Scientist: The target is a SprT-like domain-containing protein from Desulfuromonas sp., possibly just one domain of it, and the binder is a 63-residue minibinder.

Target sequence: MIVQLLARNAKNAQSLGKKIMNVAQLVCKLNLQSRVESALAANGKSGLPARAAALPVHRSHALKRLGSYVARGEEPVAIRLQFAVEEEVLIDTFLHELAHCLDHLLNQPGKRYRSAHGRGWKHWAESFGIDPVRCGESATLKRLHAERLKVVAVCKRCGFELKRLKRLPRNRRYLHPKCGGRLVPVREC

Starting binder: MSEEEEKRRIREAFERFRRDHPDEPNYEAVIDHVFGWDEMYIYVTFYNKRTGRFLQRERIKVN

Where do they meet?

Colleague: The binder's first strand pairs with target strand Leu66 to Arg72, reaching toward the helix bearing His96. Its first helix lies against the target loop from Arg112 to Gly118. All structures and binding effects here are computed predictions, not measurements.

Scientist: What happens with p.Glu3His + p.Asn63Gln? Binder Glu3 rests on target Ser115 and Gly118, while Asn63 grazes target Cys135.

Colleague: Predicted binding is sharply reduced. The mutant has no reliable pose, so contacts cannot explain why.

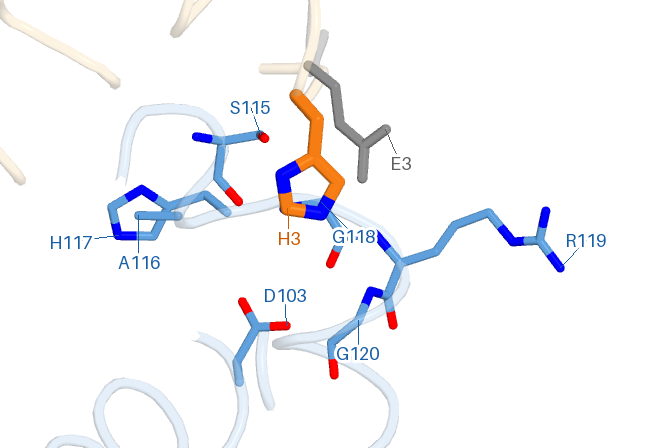
The p.Glu3His mutant is laid onto the earlier pose near target Ser115 and Gly118, with the old side chain gray, the new one orange and target residues blue. In every panel, a dashed line is a polar contact in that particular model; the text follows the consensus of the predictions, so the two can differ.

Scientist: And p.Val34Ser + p.Phe35His? Binder Val34 touches target Arg65 and Ser68. Phe35 makes backbone bonds to target Leu66 and Gly67 and packs against Leu66, Thr93, His96, Cys135 and Gly136.

Colleague: The modelled interface improves, making this the best design so far. Ser34 hydrogen-bonds to target Arg65. His35 keeps the backbone pairing and His96 contact and bonds to target Gly136's backbone. The polar bonds may offset lost packing, though neither mutation can be credited alone.

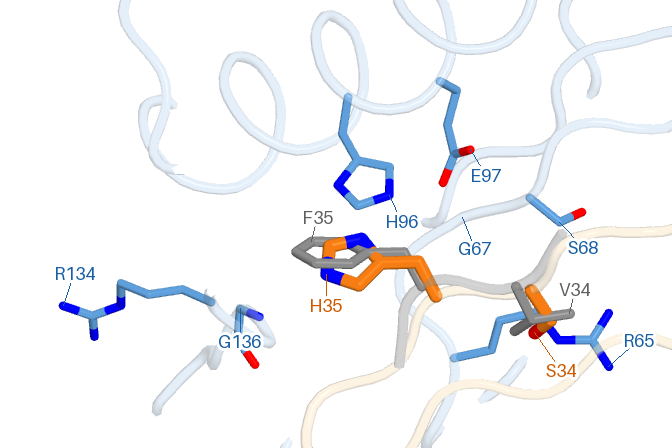
Here p.Val34Ser + p.Phe35His appears with target Arg65, His96 and Gly136.

Scientist: What about p.Ile31Glu, where binder Ile31 now makes only a backbone bond to target Ala71?

Colleague: Predicted binding is improved, and the mutation is carried forward. Glu31 keeps that bond and forms a salt bridge with target Arg112, so charge pairing probably helps in this setting.

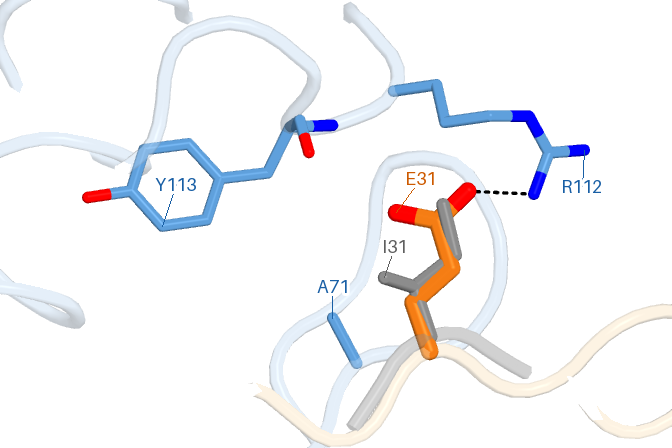
The p.Ile31Glu mutation is shown beside target Ala71 and Arg112.

Scientist: Take p.Glu6Ala + p.Asp38Leu. Binder Glu6 hydrogen-bonds to the backbone of target Ala116 and His117 and to the His117 side chain. Asp38 skims target Cys135 and Gly136.

Colleague: The modelled interface deteriorates badly. Ala6 hardly reaches the loop, and Leu38 finds no lasting partner. Losing the carboxylate that accepts the loop's hydrogen bonds is a plausible cause.

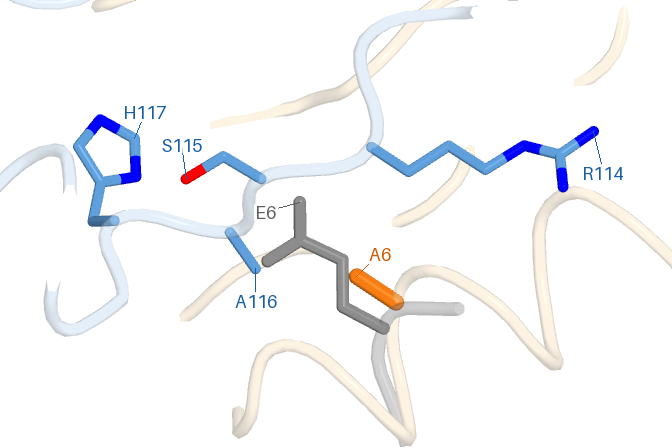
This view shows p.Glu6Ala near target Ala116 and His117.

Scientist: How does p.Glu3Leu + p.Glu28Asp fare? Binder Glu3 now touches target Gly118 and bonds to Arg119's backbone, and Glu28 forms a salt bridge with target Arg72.

Colleague: Predicted binding is essentially unchanged, so neither is kept. Leu3 lies on target Ser115 and Gly118, while the shorter Asp28 scarcely meets Arg72. Binder Glu6 loses target His117, but new contacts, including binder Glu31 with target Arg114, may compensate.

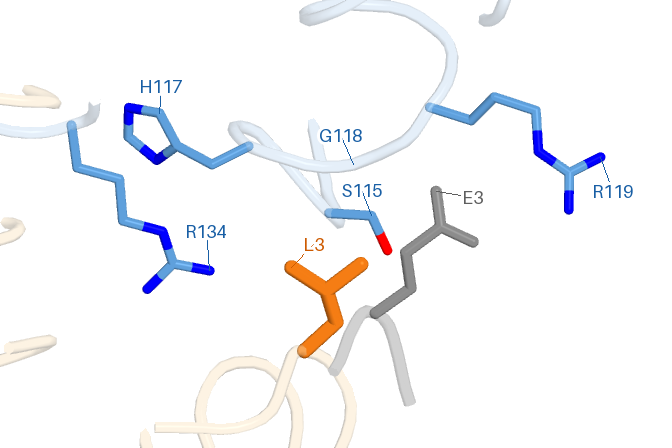
The p.Glu3Leu mutation appears with target Ser115, Gly118 and Arg119.

Scientist: Consider p.Glu3Phe + p.Ala29Leu + p.His35Asp. Binder Glu3 sits at target Gly118 and Arg119, Ala29 brushes Ala71 to Gly73, and His35 meets His96 and Gly136.

Colleague: That is predicted to diminish binding greatly. Phe3 touches target Ser115, and Leu29 meets Gly73 and Arg112. Asp35 bonds to target His96 and His117 but puts negative charge near Glu97. That repulsion may contribute, as may binder Glu6 losing its loop bonds.

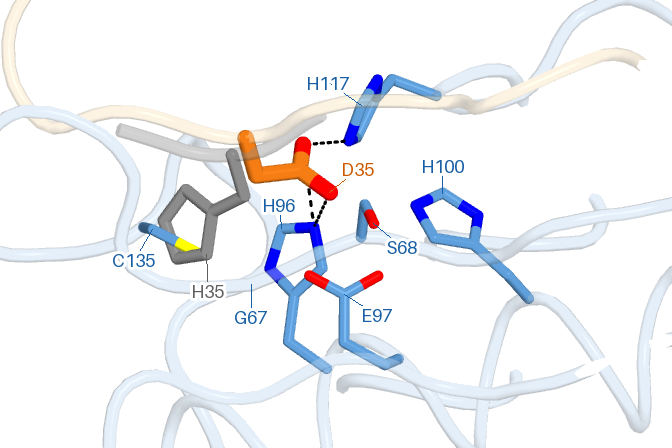
Here p.His35Asp is shown among target His96, Glu97 and His117.

Scientist: And p.Glu6Met + p.Phe14Tyr? Binder Glu6 holds target Ala116 and His117, and Phe14 leans on target Arg112.

Colleague: Predicted binding is reduced. Tyr14 hydrogen-bonds to target Arg112, but Met6 merely rests against Ala116. Methionine has the length but apparently cannot replace glutamate's polar bonds.

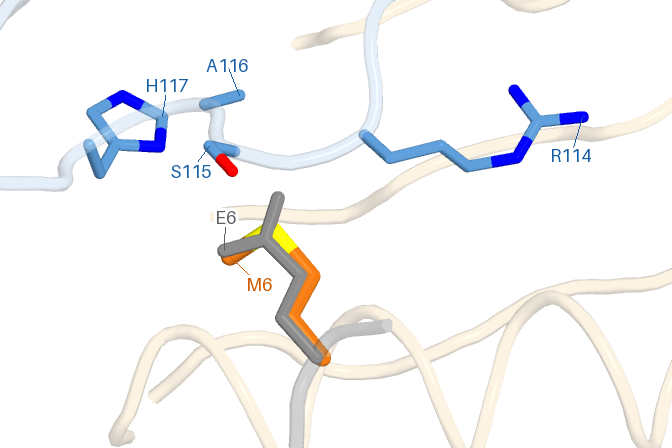
The p.Glu6Met mutation is drawn beside target Ala116 and His117.

Scientist: What of p.Glu31Ala + p.Tyr43Gln + p.Asn63Leu? Binder Glu31 pairs with target Arg112, while Tyr43 and Asn63 only graze target Arg65 and Cys135, respectively.

Colleague: The modelled interface holds level, and the best design so far stands. Ala31 keeps only its backbone bond, Gln43 has no steady partner, and Leu63 packs on target Val133 and Cys135. The salt bridge seems dispensable, perhaps because that packing compensates.

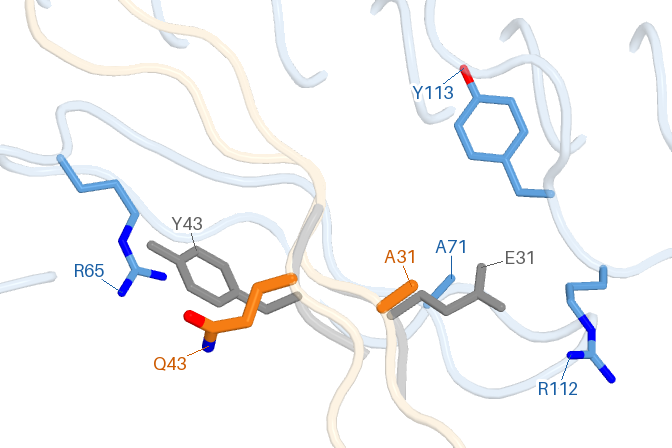
This view shows p.Glu31Ala + p.Tyr43Gln with target Arg65, Ala71 and Arg112.

Scientist: Next is p.Glu3Lys + p.Asp38Asn + p.Val62Asp. Binder Glu3 contacts target Gly118 and Arg119, Asp38 skims Cys135 and Gly136, and Val62 rests on His117.

Colleague: The modelled interface deteriorates. Lys3 touches target Ser115, Asn38 stays marginal, and Asp62 bonds to target His117, which binder Glu6 releases. Lysine may suit this arginine-rich loop poorly, but its effect is not isolated.

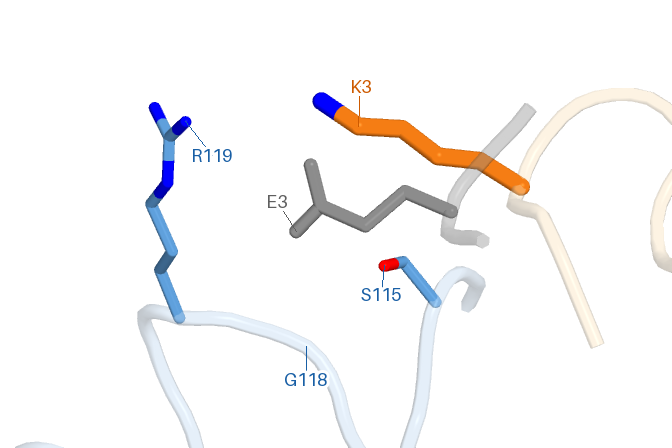
The p.Glu3Lys mutation appears near target Ser115, Gly118 and Arg119.

Scientist: How about p.Glu6Asn + p.Asp32Tyr + p.Met40Arg? Binder Glu6 grips target Ala116 and His117. Asp32 forms salt bridges with target Arg65 and Arg80 and bonds to Ser68. Met40 lies on target His117 and Trp121.

Colleague: Predicted binding falls steeply. Asn6 scarcely reaches target Ala116, Tyr32 packs on Leu16, Ser68, Val70 and Arg80, and Arg40 meets His117, Cys135 and Pro132's backbone. The new packing probably cannot replace both acids' polar contacts.

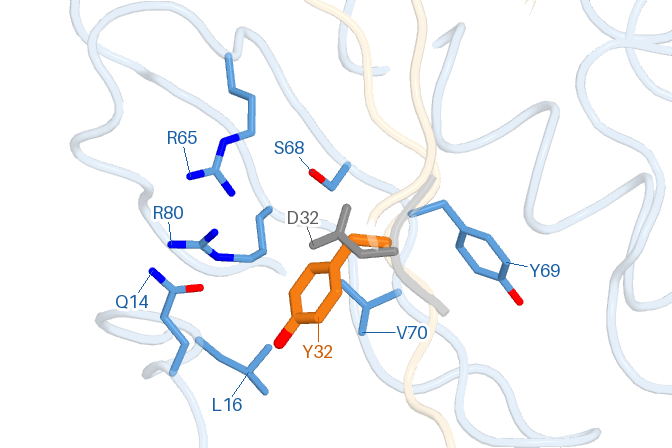
Here p.Asp32Tyr is shown with target Leu16, Ser68, Val70 and Arg80.

Scientist: What does p.Trp37Leu do? Binder Trp37 lies against target Lys64, Leu141, Lys142 and His145.

Colleague: It leaves predicted binding about the same and is not kept. Leu37 packs on target Lys64, Leu66, Glu137, Ser138 and Leu141 and makes a backbone bond to Lys64. A smaller hydrophobic side chain apparently suffices.

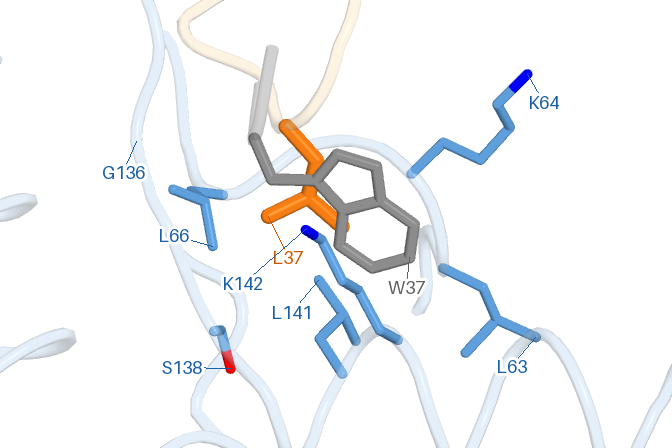
The p.Trp37Leu mutation is drawn among target Lys64, Leu66 and Leu141.

Scientist: And p.Glu3Asp + p.Ser34Asp? Binder Glu3 meets target Gly118 and Arg119, and Ser34 now only brushes target Arg65, Gly67 and Ser68.

Colleague: The modelled interface deteriorates severely. Yet Asp3 bonds to target Ser115, and Asp34 forms a salt bridge with Arg65. Binder Glu6 and Ile10 lose some loop contacts, but that hardly explains so large a drop.

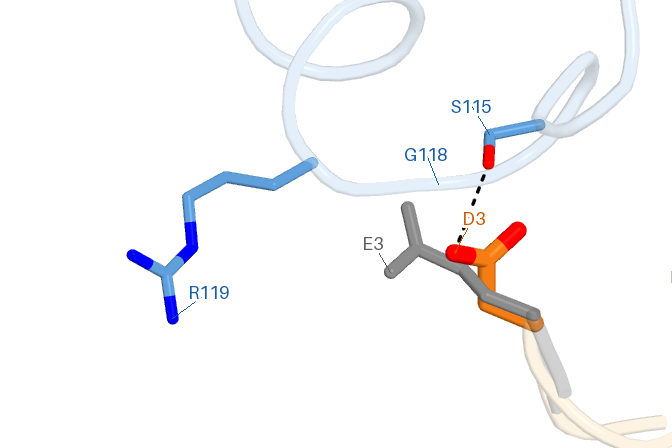
This view shows p.Glu3Asp near target Ser115, Gly118 and Arg119.

Scientist: Consider p.Arg11Asn + p.Asp32Pro. Binder Arg11 grazes target Arg114, and Asp32 engages target Arg65, Ser68, Val70 and Arg80.

Colleague: This is predicted to diminish binding drastically, with no dependable pose. Proline lacks both the charge and a backbone amide hydrogen, so it may disrupt the binder's pairing strand.

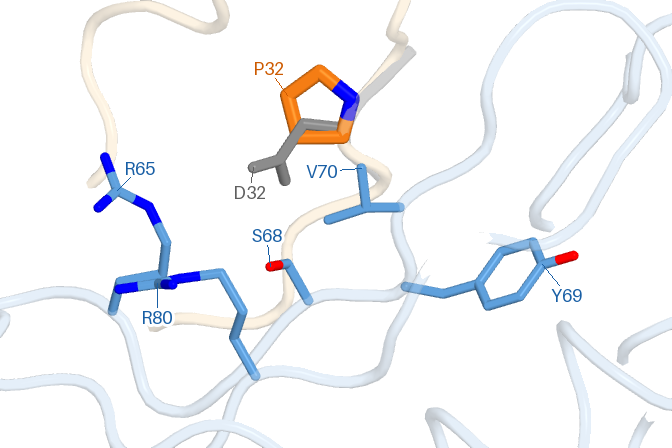
The p.Asp32Pro mutation appears with target Arg65, Ser68 and Arg80.

Scientist: What about p.His35Lys + p.Tyr47Met? Binder His35 contacts target Leu66, Gly67, His96 and Gly136, while Tyr47 has no steady target partner.

Colleague: Predicted binding hardly shifts, and neither is kept. Lys35 retains the backbone pairing and target His96 contact, which may be enough, and Met47 also lacks a partner. Binder Glu6 again lets go of target His117, so that contact seems replaceable.

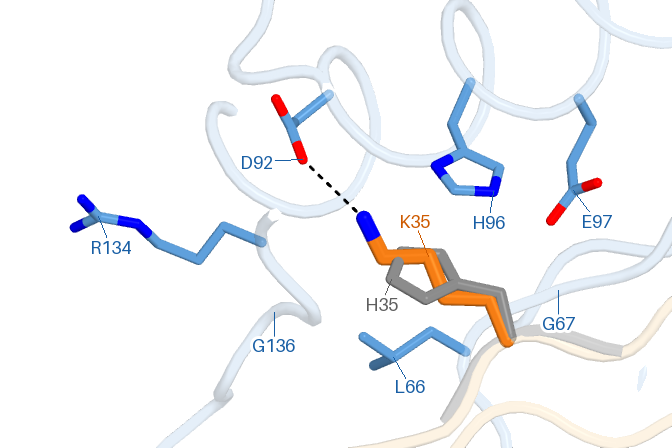
Here p.His35Lys is shown with target Leu66, Gly67 and His96.

Scientist: And p.Asp32Glu, at the binder residue bridging target Arg65 and Arg80?

Colleague: Predicted binding is unchanged, so Asp32 stays. Glu32 keeps both salt bridges and the bond to target Ser68, suggesting that either acid's length fits.

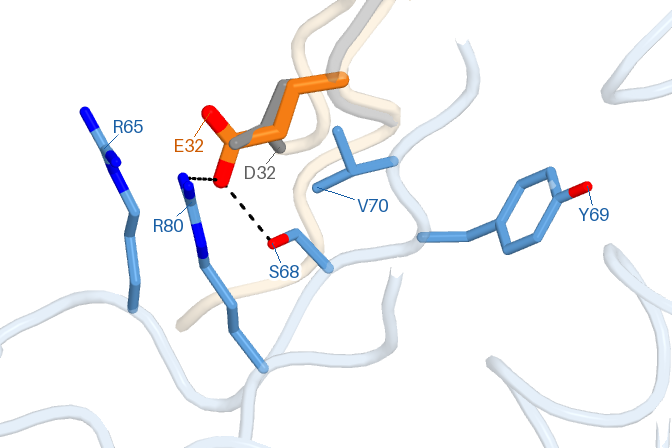
The p.Asp32Glu mutation is drawn with target Arg65, Ser68 and Arg80.

Scientist: How does p.Glu31Ile + p.His35Phe + p.Met40Thr fare? Binder Glu31 pairs with target Arg112, His35 meets His96 and Gly136, and Met40 rests on His117 and Trp121.

Colleague: It is predicted to boost binding and becomes the best design so far. Ile31 gives up the salt bridge, but Phe35 packs against target Leu66, Thr93, His96 and Val133 through Gly136, and Thr40 bonds to Arg134's backbone. Closer engagement of that loop may explain the gain, though the mutations share the credit.

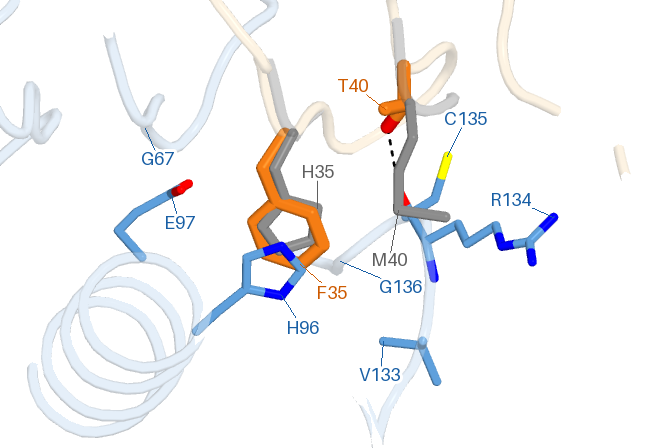
This view shows p.His35Phe + p.Met40Thr with target His96, Arg134 and Cys135.

Scientist: What happens with p.Glu3Asp + p.Glu6Arg + p.Glu28Lys? Binder Glu3 rests on target Ser115 and Gly118, Glu6 bonds to Ala116 and His117, and Glu28 pairs with Arg72.

Colleague: Predicted binding is greatly reduced, and the pose changes. Asp3 forms salt bridges with target Arg112 and Arg114, Arg6 sits near the like-charged Arg112, and Lys28 has no lasting contact. Reversing two charges against a basic surface probably disfavors the original arrangement.

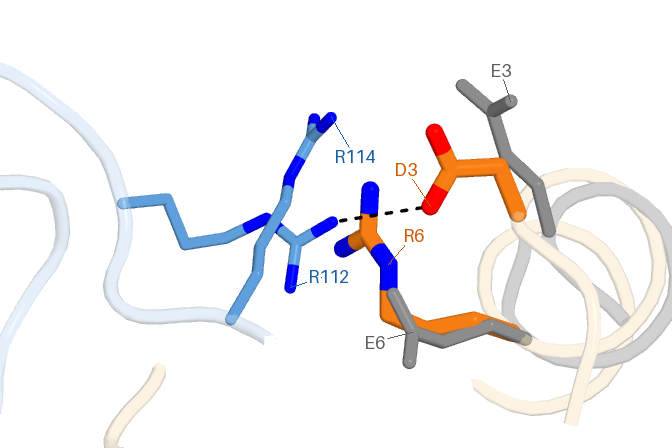
For p.Glu3Asp + p.Glu6Arg, the old binder is laid onto the new pose near target Arg112 and Arg114.

Scientist: Which design is best overall?

Colleague: The one from p.Glu31Ile + p.His35Phe + p.Met40Thr. Two of those restore starting residues, leaving just p.Val34Ser + p.Met40Thr. Its interface is confidently modelled, and predicted binding is much improved over the start.

Final binder: MSEEEEKRRIREAFERFRRDHPDEPNYEAVIDHSFGWDETYIYVTFYNKRTGRFLQRERIKVN

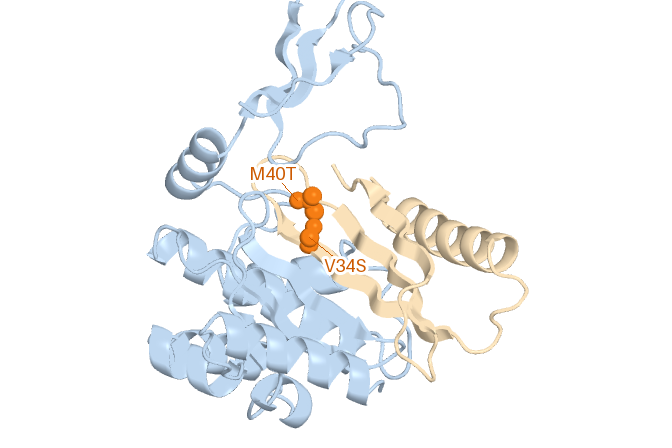
The final complex shows the target in pale blue, the binder in pale orange and side chains differing from the start as orange spheres.

Scientist: So what does this target want?

Colleague: The predictions favor a binder strand whose positions 29, 31, 33 and 35 pair with the target backbone, with Asp or Glu at 32 facing target Arg80. They favor Glu6 against target Ala116 and His117: every mutant replacing it fares worse, although always alongside other mutations. Small hydroxyl side chains at binder 34 and 40 work together with Phe35 against target His96. Binder 37 accepts Trp or Leu, and the charge at 31 is optional. The likely things to avoid are proline in the pairing strand, an acid at 35 near target Glu97, and positive charges facing the target's arginines.